Interviewer: What is the target, and where is the site?

Designer: It is FliS, a flagellar secretion chaperone from Betaproteobacteria. The site is a largely helical surface with adjoining loops, and the binder is a nanobody. All structures and binding outcomes here are computed, not measured.

Interviewer: The target sequence is: MNMTAAIKAYSNVAIESKTHSSDPHKLILMLYQGALLSIASAKNQMMRNEIAAKGKSISQAIAIINEGLKASLDMKVGAPLVQNLSDLYDYMCQRLLVANMKNDTAILDEVSTLLIDLRGAWEGIRPIEARPQTNSPQQPAAKMPLVYGRM

The starting nanobody, numbered sequentially rather than by an antibody scheme, is: EVQLVESGGGLVQPGGSLRLSCAASGRSIRHYYMAWYRQAPGKGRELVAGILIEPFSSYADSVKGRFTISRDNAKNTLYLQMNSLRPEDTAVYYCVAIFDLGFIIRGSDGEPIEYWGQGTLVTVSS

Backbone model:
Amino acid sequence: MNMTAAIKAYSNVAIESKTHSSDPHKLILMLYQGALLSIASAKNQMMRNEIAAKGKSISQAIAIINEGLKASLDMKVGAPLVQNLSDLYDYMCQRLLVANMKNDTAILDEVSTLLIDLRGAWEGIRPIEARPQTNSPQQPAAKMPLVYGRM
Amino acid sequence: EVQLVESGGGLVQPGGSLRLSCAASGRSIRHYYMAWYRQAPGKGRELVAGILIEPFSSYADSVKGRFTISRDNAKNTLYLQMNSLRPEDTAVYYCVAIFDLGFIIRGSDGEPIEYWGQGTLVTVSS
Repeated sequence: MNMTAAIKAYSNVAIESKTHSSDPHKLILMLYQGALLSIASAKNQMMRNEIAAKGKSISQAIAIINEGLKASLDMKVGAPLVQNLSDLYDYMCQRLLVANMKNDTAILDEVSTLLIDLRGAWEGIRPIEARPQTNSPQQPAAKMPLVYGRM
Repeated sequence: EVQLVESGGGLVQPGGSLRLSCAASGRSIRHYYMAWYRQAPGKGRELVAGILIEPFSSYADSVKGRFTISRDNAKNTLYLQMNSLRPEDTAVYYCVAIFDLGFIIRGSDGEPIEYWGQGTLVTVSS
């Protein structure tokens, strides 16, 4: 998996190419897969008491989430959805740090479950590439509510 | 294509409660960003609450602590529990599914694809 290249593609640089290799949707799905694989690796290493390797795997998962997934968000859109997702990525990274400190595989499973559900949402909404039409040009413009108050 | 039908609106006194339901058909709502919008008489539509996955949801400041959005993926239904209702909550409430999230990704030119229900009227009056 070429996770470093995927992270670089979204490190505050917009992708404008029309080729299939610059499809933002595919890049997002690659980042989800990479994070999930890094967490799975960390879980196995944690269970084998491979402390240094486990720390590296967790750090890689955090980098993919924070520098890839979170960095890919267009914060200028201003929709509460964007802020909600950004805060959820922050929550995941915080949980991964706790899992690392406590060697807690249940927390790794928690983050993996969230990532799997979110990945499903991206797969479920992937447009059929020829889907032609928006029914409403209006985007929601509501202010971001307090997200972590529910956690 | 998804179809959304709201229900549960009505007349209620200030301080009362209502639970709105939005039954979806045609596609599972599990992976959609689902939201409630409302439109008061003479005003534009405003976001009330939205949810992408449980338990992570967002609310307009005016309804925080009083309204709760939730979904039941098995019933393919979105809910809005509305407590401590006030006269300013009087509006037509719409269920919305947002299909294409591409618009939130940097470097994308997409507009959201929104599916709207027909709305259900909530009147809060003594």

Each variant is compared with the reference, the best design so far. Give me a call on H31W with I105A: keep, cut, or indifferent?

Designer: Cut; predicted binding worsens. In the reference, His31 in CDR1 hydrogen-bonds to the backbone of target Gly120 and Ala121, while Ile105 in CDR3 rests against target Ile28 and Trp122. The variant cannot be placed reliably on the target. Tryptophan may crowd the helix, or alanine may leave a hydrophobic gap, but their effects cannot be separated.

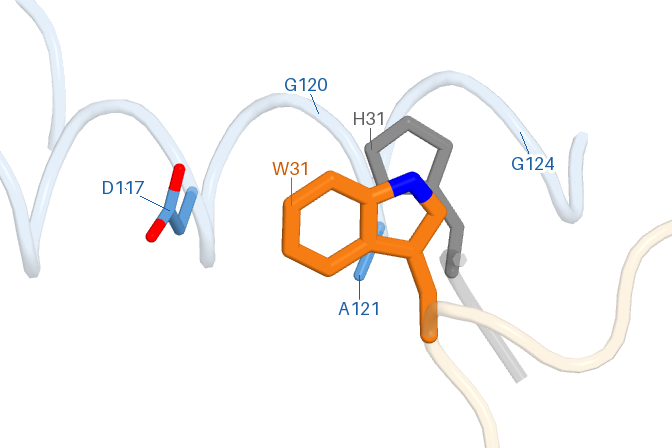
H31W, with the old side chain gray, the new one orange, and target residues including Gly120 and Ala121 blue. Only one of the repeated predictions is pictured each time, with dashes for its possible hydrogen bonds; some don't hold up in repeat predictions, and the text doesn't count them.

Interviewer: Does S58T leave binding unchanged?

Designer: Yes, predicted binding is about the same. Ser58 in CDR2 only grazes target Pro80 and Asn84. Threonine hydrogen-bonds to that asparagine, and the pose shifts, bringing binder Phe103 against target Leu81. The new bond may merely replace one to water. Serine stays.

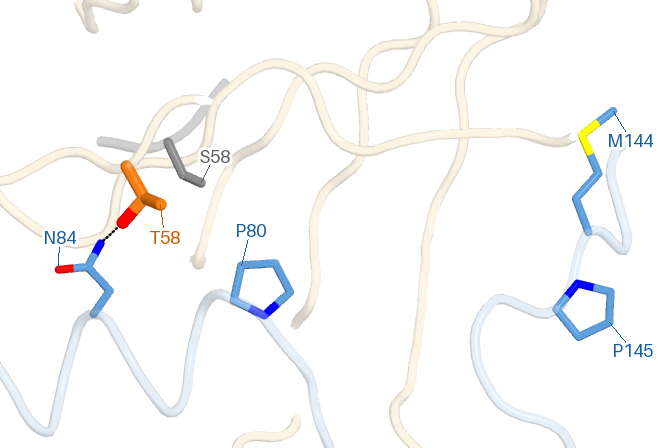
S58T beside target Pro80 and Asn84.

Interviewer: Suppose Y33F were introduced. What would happen to binding?

Designer: It is predicted to weaken. Tyr33 in CDR1 lies against target Leu81, and with phenylalanine no dependable binding arrangement emerges. Only the hydroxyl is removed, and the contacts don't explain why it matters.

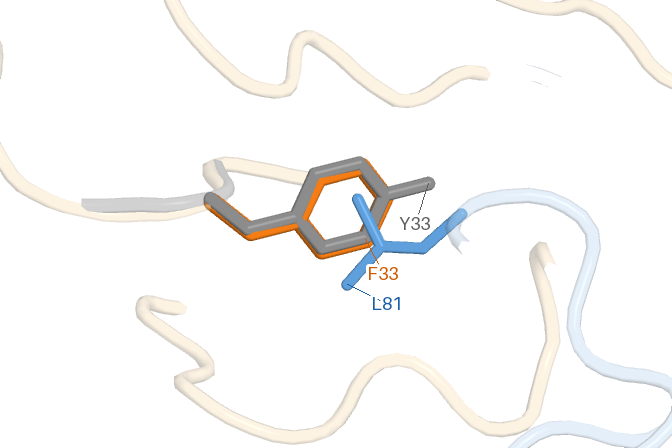
Y33F overlaid on the reference pose, with target Leu81.

Interviewer: Keep, cut, or indifferent on R106E?

Designer: Cut; computed binding worsens. Arg106 in CDR3 runs along target Ser72, Leu73 and Asp74, hydrogen-bonding to the backbone of Ala71 and pairing its own backbone with that of Ser72. With glutamate, the nanobody's placement becomes uncertain, plausibly because Asp74 repels the new negative charge.

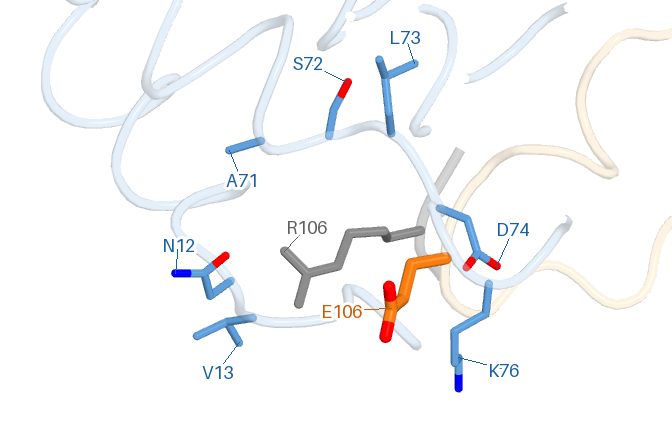
R106E overlaid on the reference pose, with target Ala71, Ser72, Leu73 and Asp74.

Interviewer: Does F56L together with G102M leave binding unchanged?

Designer: No, predicted binding goes up, and this becomes the reference. In CDR2, Phe56 touches target Leu88, Tyr91 and Leu114; in the shifted pose, leucine meets Asn84, Leu85 and Leu88. In CDR3, Gly102 has no consistent partner, whereas methionine reaches target Pro24, His25, Trp122 and Ile125, although binder Leu101 loses Ile125. A flexible, nonpolar side chain could suit that patch, but neither change can be credited alone.

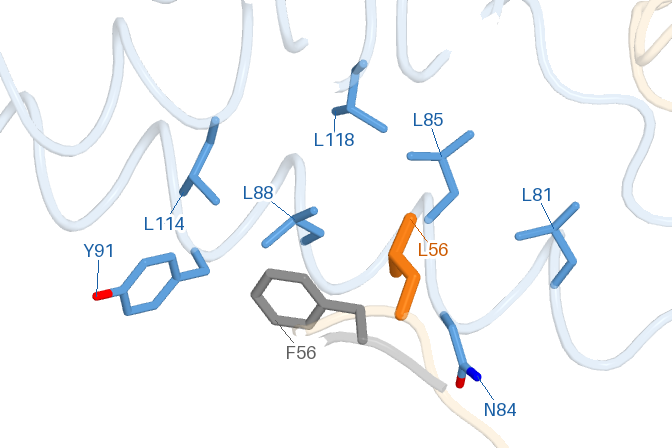
F56L among target Asn84, Leu85, Leu88, Tyr91 and Leu114.

Interviewer: What would happen with I105V?

Designer: Little change is predicted, so isoleucine stays. Binder Ile105 contacts target Ile28, Ser72 and Trp122. Valine keeps Ile28 and Trp122, trading Ser72 for target Tyr10 as the pose adjusts. A slightly smaller branched side chain apparently serves this hydrophobic spot too.

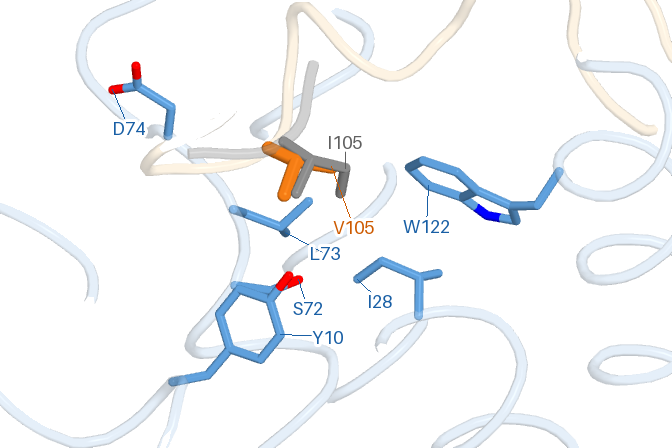
I105V with target Tyr10, Ile28, Ser72 and Trp122.

Interviewer: What's your call on D100E?

Designer: Cut; modelled binding worsens. Asp100 in CDR3 just brushes target Ile125. Glutamate brushes both Ile125 and Arg126, the pose moves, and binder Leu101 regains Ile125. The charge is unchanged, so the extra length may disturb the loop, though the contacts show no clear cause.

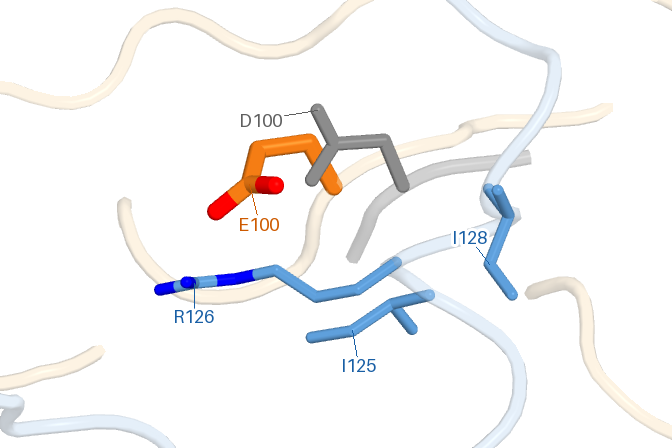
D100E near target Ile125 and Arg126.

Interviewer: Does D100A leave binding as it is?

Designer: No, predicted binding drops sharply. Aspartate's light touch on target Ile125 gives way to a complex that cannot be modelled with confidence. Since both lengthening and removing the acidic side chain hurt, I infer that its short carboxylate helps position CDR3.

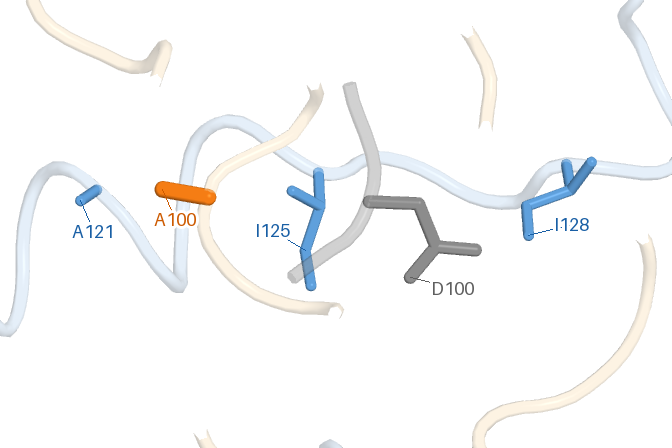
D100A overlaid on the reference pose, with target Ala121, Ile125 and Ile128.

Interviewer: Suppose the binder carried R106K. What then?

Designer: Binding is expected to improve, making this the reference. Lysine preserves the hydrogen bonds to target Ala71 and Ser72 and the packing along Ser72, Leu73 and Asp74. The pose shifts, and arginine's contact with target Ile15 disappears. Given the glutamate result, positive charge seems to suit this spot, and lysine's smaller tip may fit more easily.

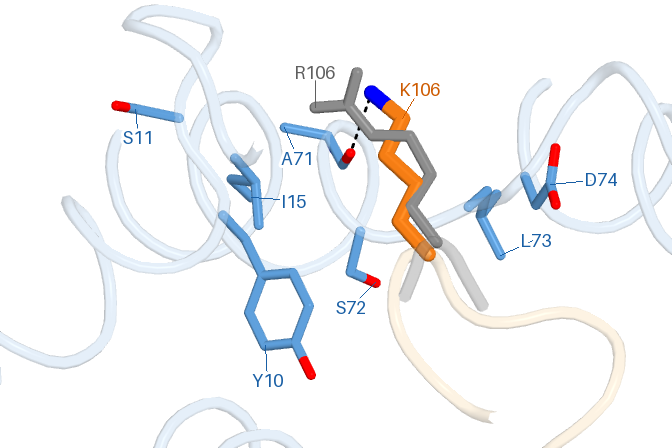
R106K with target Ile15, Ala71, Ser72 and Asp74.

Interviewer: Give me a call on P112T.

Designer: Cut; predicted binding worsens. Pro112 in CDR3 leans on target Met144, while threonine finds no lasting contact in the altered pose. Proline's ring may supply both a nonpolar surface and a restraint on the loop.

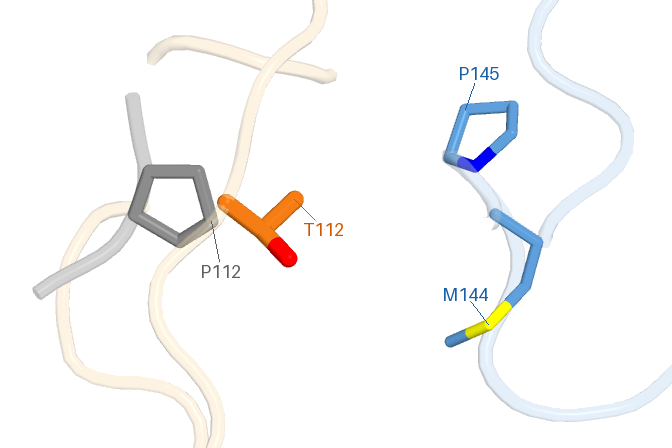
P112T near target Met144 and Pro145.

Interviewer: Is binding unchanged by F103I?

Designer: No, computed binding goes down a long way. Phe103 in CDR3 sits against target Val77, but isoleucine only skims Val77 and Leu146. Binder Ile104 also loses target Leu73, and a new contact between framework Arg45 and target Met144 evidently doesn't compensate. Isoleucine may lack the ring's reach.

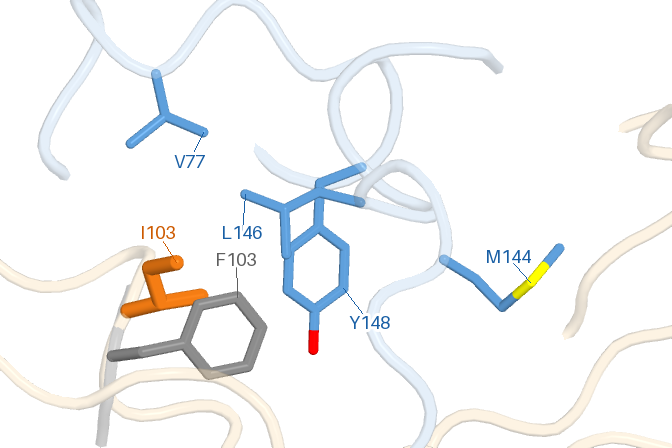
F103I with target Val77, Met144 and Leu146.

Interviewer: And if F103L were introduced?

Designer: Predicted binding would be far weaker. Leucine makes only glancing contact with target Val77 and Met144. As the pose moves, binder His31 loses its packing against target Gly120 and hydrogen-bonds to the backbone of Gly124, while binder Leu101 picks up target Ile125. Both aliphatic replacements fare badly, suggesting that the broad, flat ring matters beyond hydrophobicity.

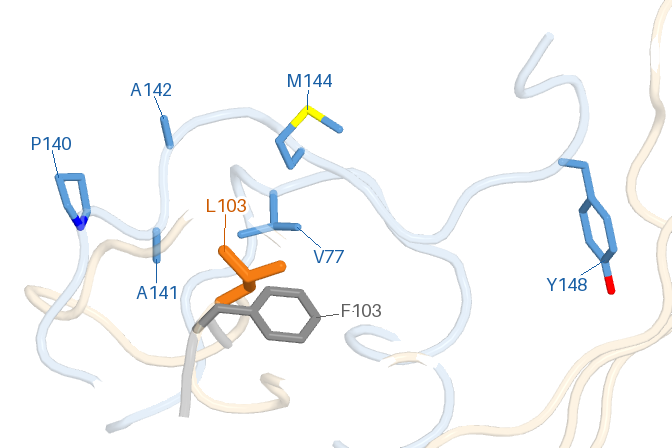
F103L with target Val77 and Met144.

Interviewer: L101V: keep, cut, or indifferent?

Designer: Cut; modelled binding worsens. Either side chain at this CDR3 position touches target Trp122, but the pose changes. Binder Ile105 loses target Tyr10, binder Pro55 gains target Leu88 and Leu114, and binder Ile104 gains target Leu81. Those exchanges don't readily explain the decline; shorter valine may fit the tryptophan less snugly.

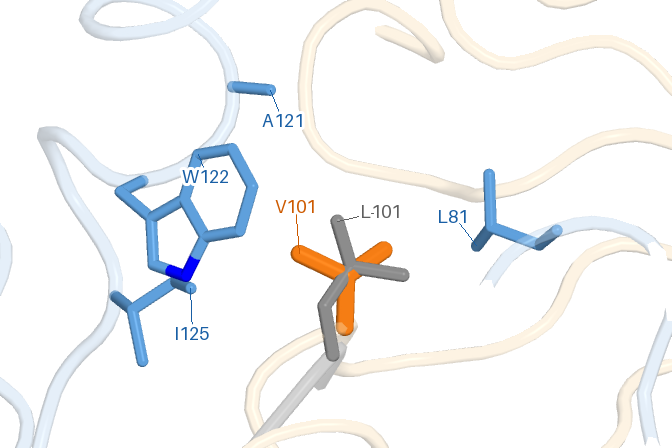
L101V with target Leu81, Ala121, Trp122 and Ile125.

Interviewer: Does P55R leave binding unchanged?

Designer: No, predicted binding rises, and this becomes the reference. Pro55 in CDR2 hardly reaches target Leu88 and Leu114, whereas arginine lies against Tyr91 and Leu114. Framework Leu47 also meets target Pro80 in the shifted pose. Arginine's long side chain probably helps by covering surface that proline cannot.

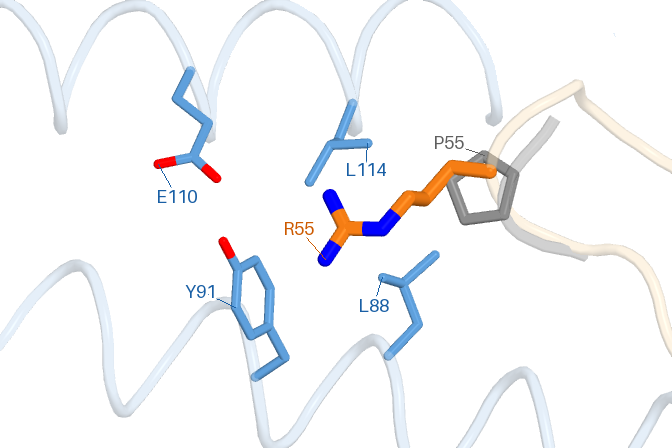
P55R with target Leu88, Tyr91 and Leu114.

Interviewer: Suppose G110A were introduced. What would happen?

Designer: Binding is predicted to improve, so alanine joins the reference. Gly110 in CDR3 has no stable contact, and alanine only grazes target Arg126. The pose shifts, however: binder Arg30 takes over packing against target Gly120 from His31, which gains target Ile125 and a hydrogen bond to the backbone of Glu123. Binder Ile105 loses target Tyr10. Alanine may act indirectly by stiffening the loop.

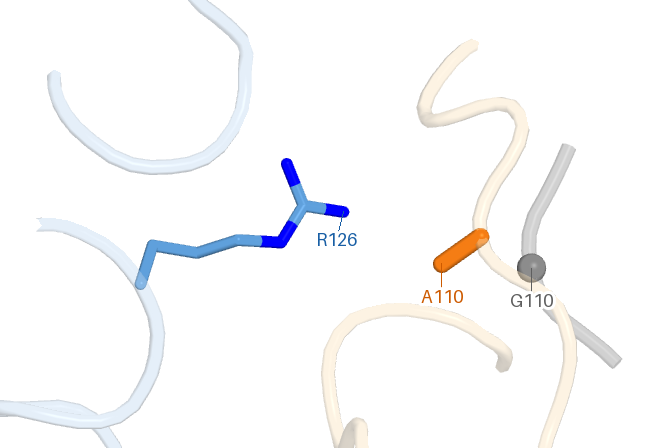
G110A near target Arg126.

Interviewer: Which design is best overall?

Designer: The one carrying P55R, F56L, G102M, R106K and G110A. It is predicted to bind far better than the start, with a confidently modelled interface.

Its sequence is: EVQLVESGGGLVQPGGSLRLSCAASGRSIRHYYMAWYRQAPGKGRELVAGILIERLSSYADSVKGRFTISRDNAKNTLYLQMNSLRPEDTAVYYCVAIFDLMFIIKGSDAEPIEYWGQGTLVTVSS

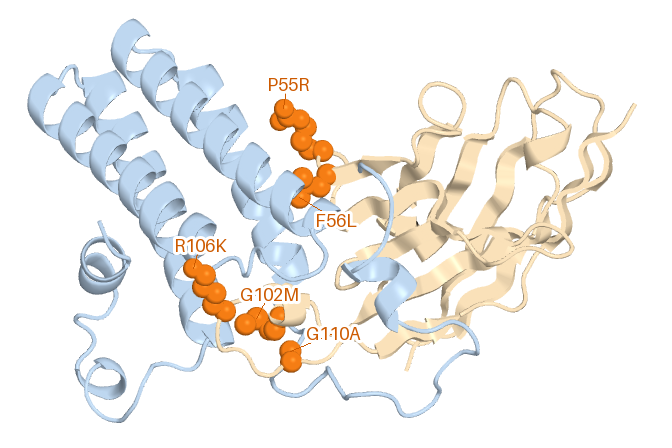
The final complex, with the target pale blue, the binder pale orange, and side chains that differ from the start as orange spheres.

Interviewer: What does this target want from a binder?

Designer: The predictions favor a hydrophobic CDR3 stretch: Leu101, Met102, Ile104 and isoleucine or valine at 105 around target Trp122, with aromatic Phe103 against target Val77. Binder Ile104 and Lys106 pair backbones with target Asp74 and Ser72, respectively. Binder Asp100 forms a salt bridge with target Arg126 in the final model, and alanine at 110 and proline at 112 may support the loop.

In CDR2, they favor Arg55 and Leu56 covering the helical surface around target Leu88, though Leu56 and Met102 are supported only as a pair. In CDR1, they favor keeping Tyr33 against target Leu81, while His31 hydrogen-bonds to the target's backbone.

They disfavor negative charge at binder position 106, aliphatic replacements at 103, and alanine at 100. Even conservative-looking changes such as Y33F, D100E and L101V are predicted to weaken binding.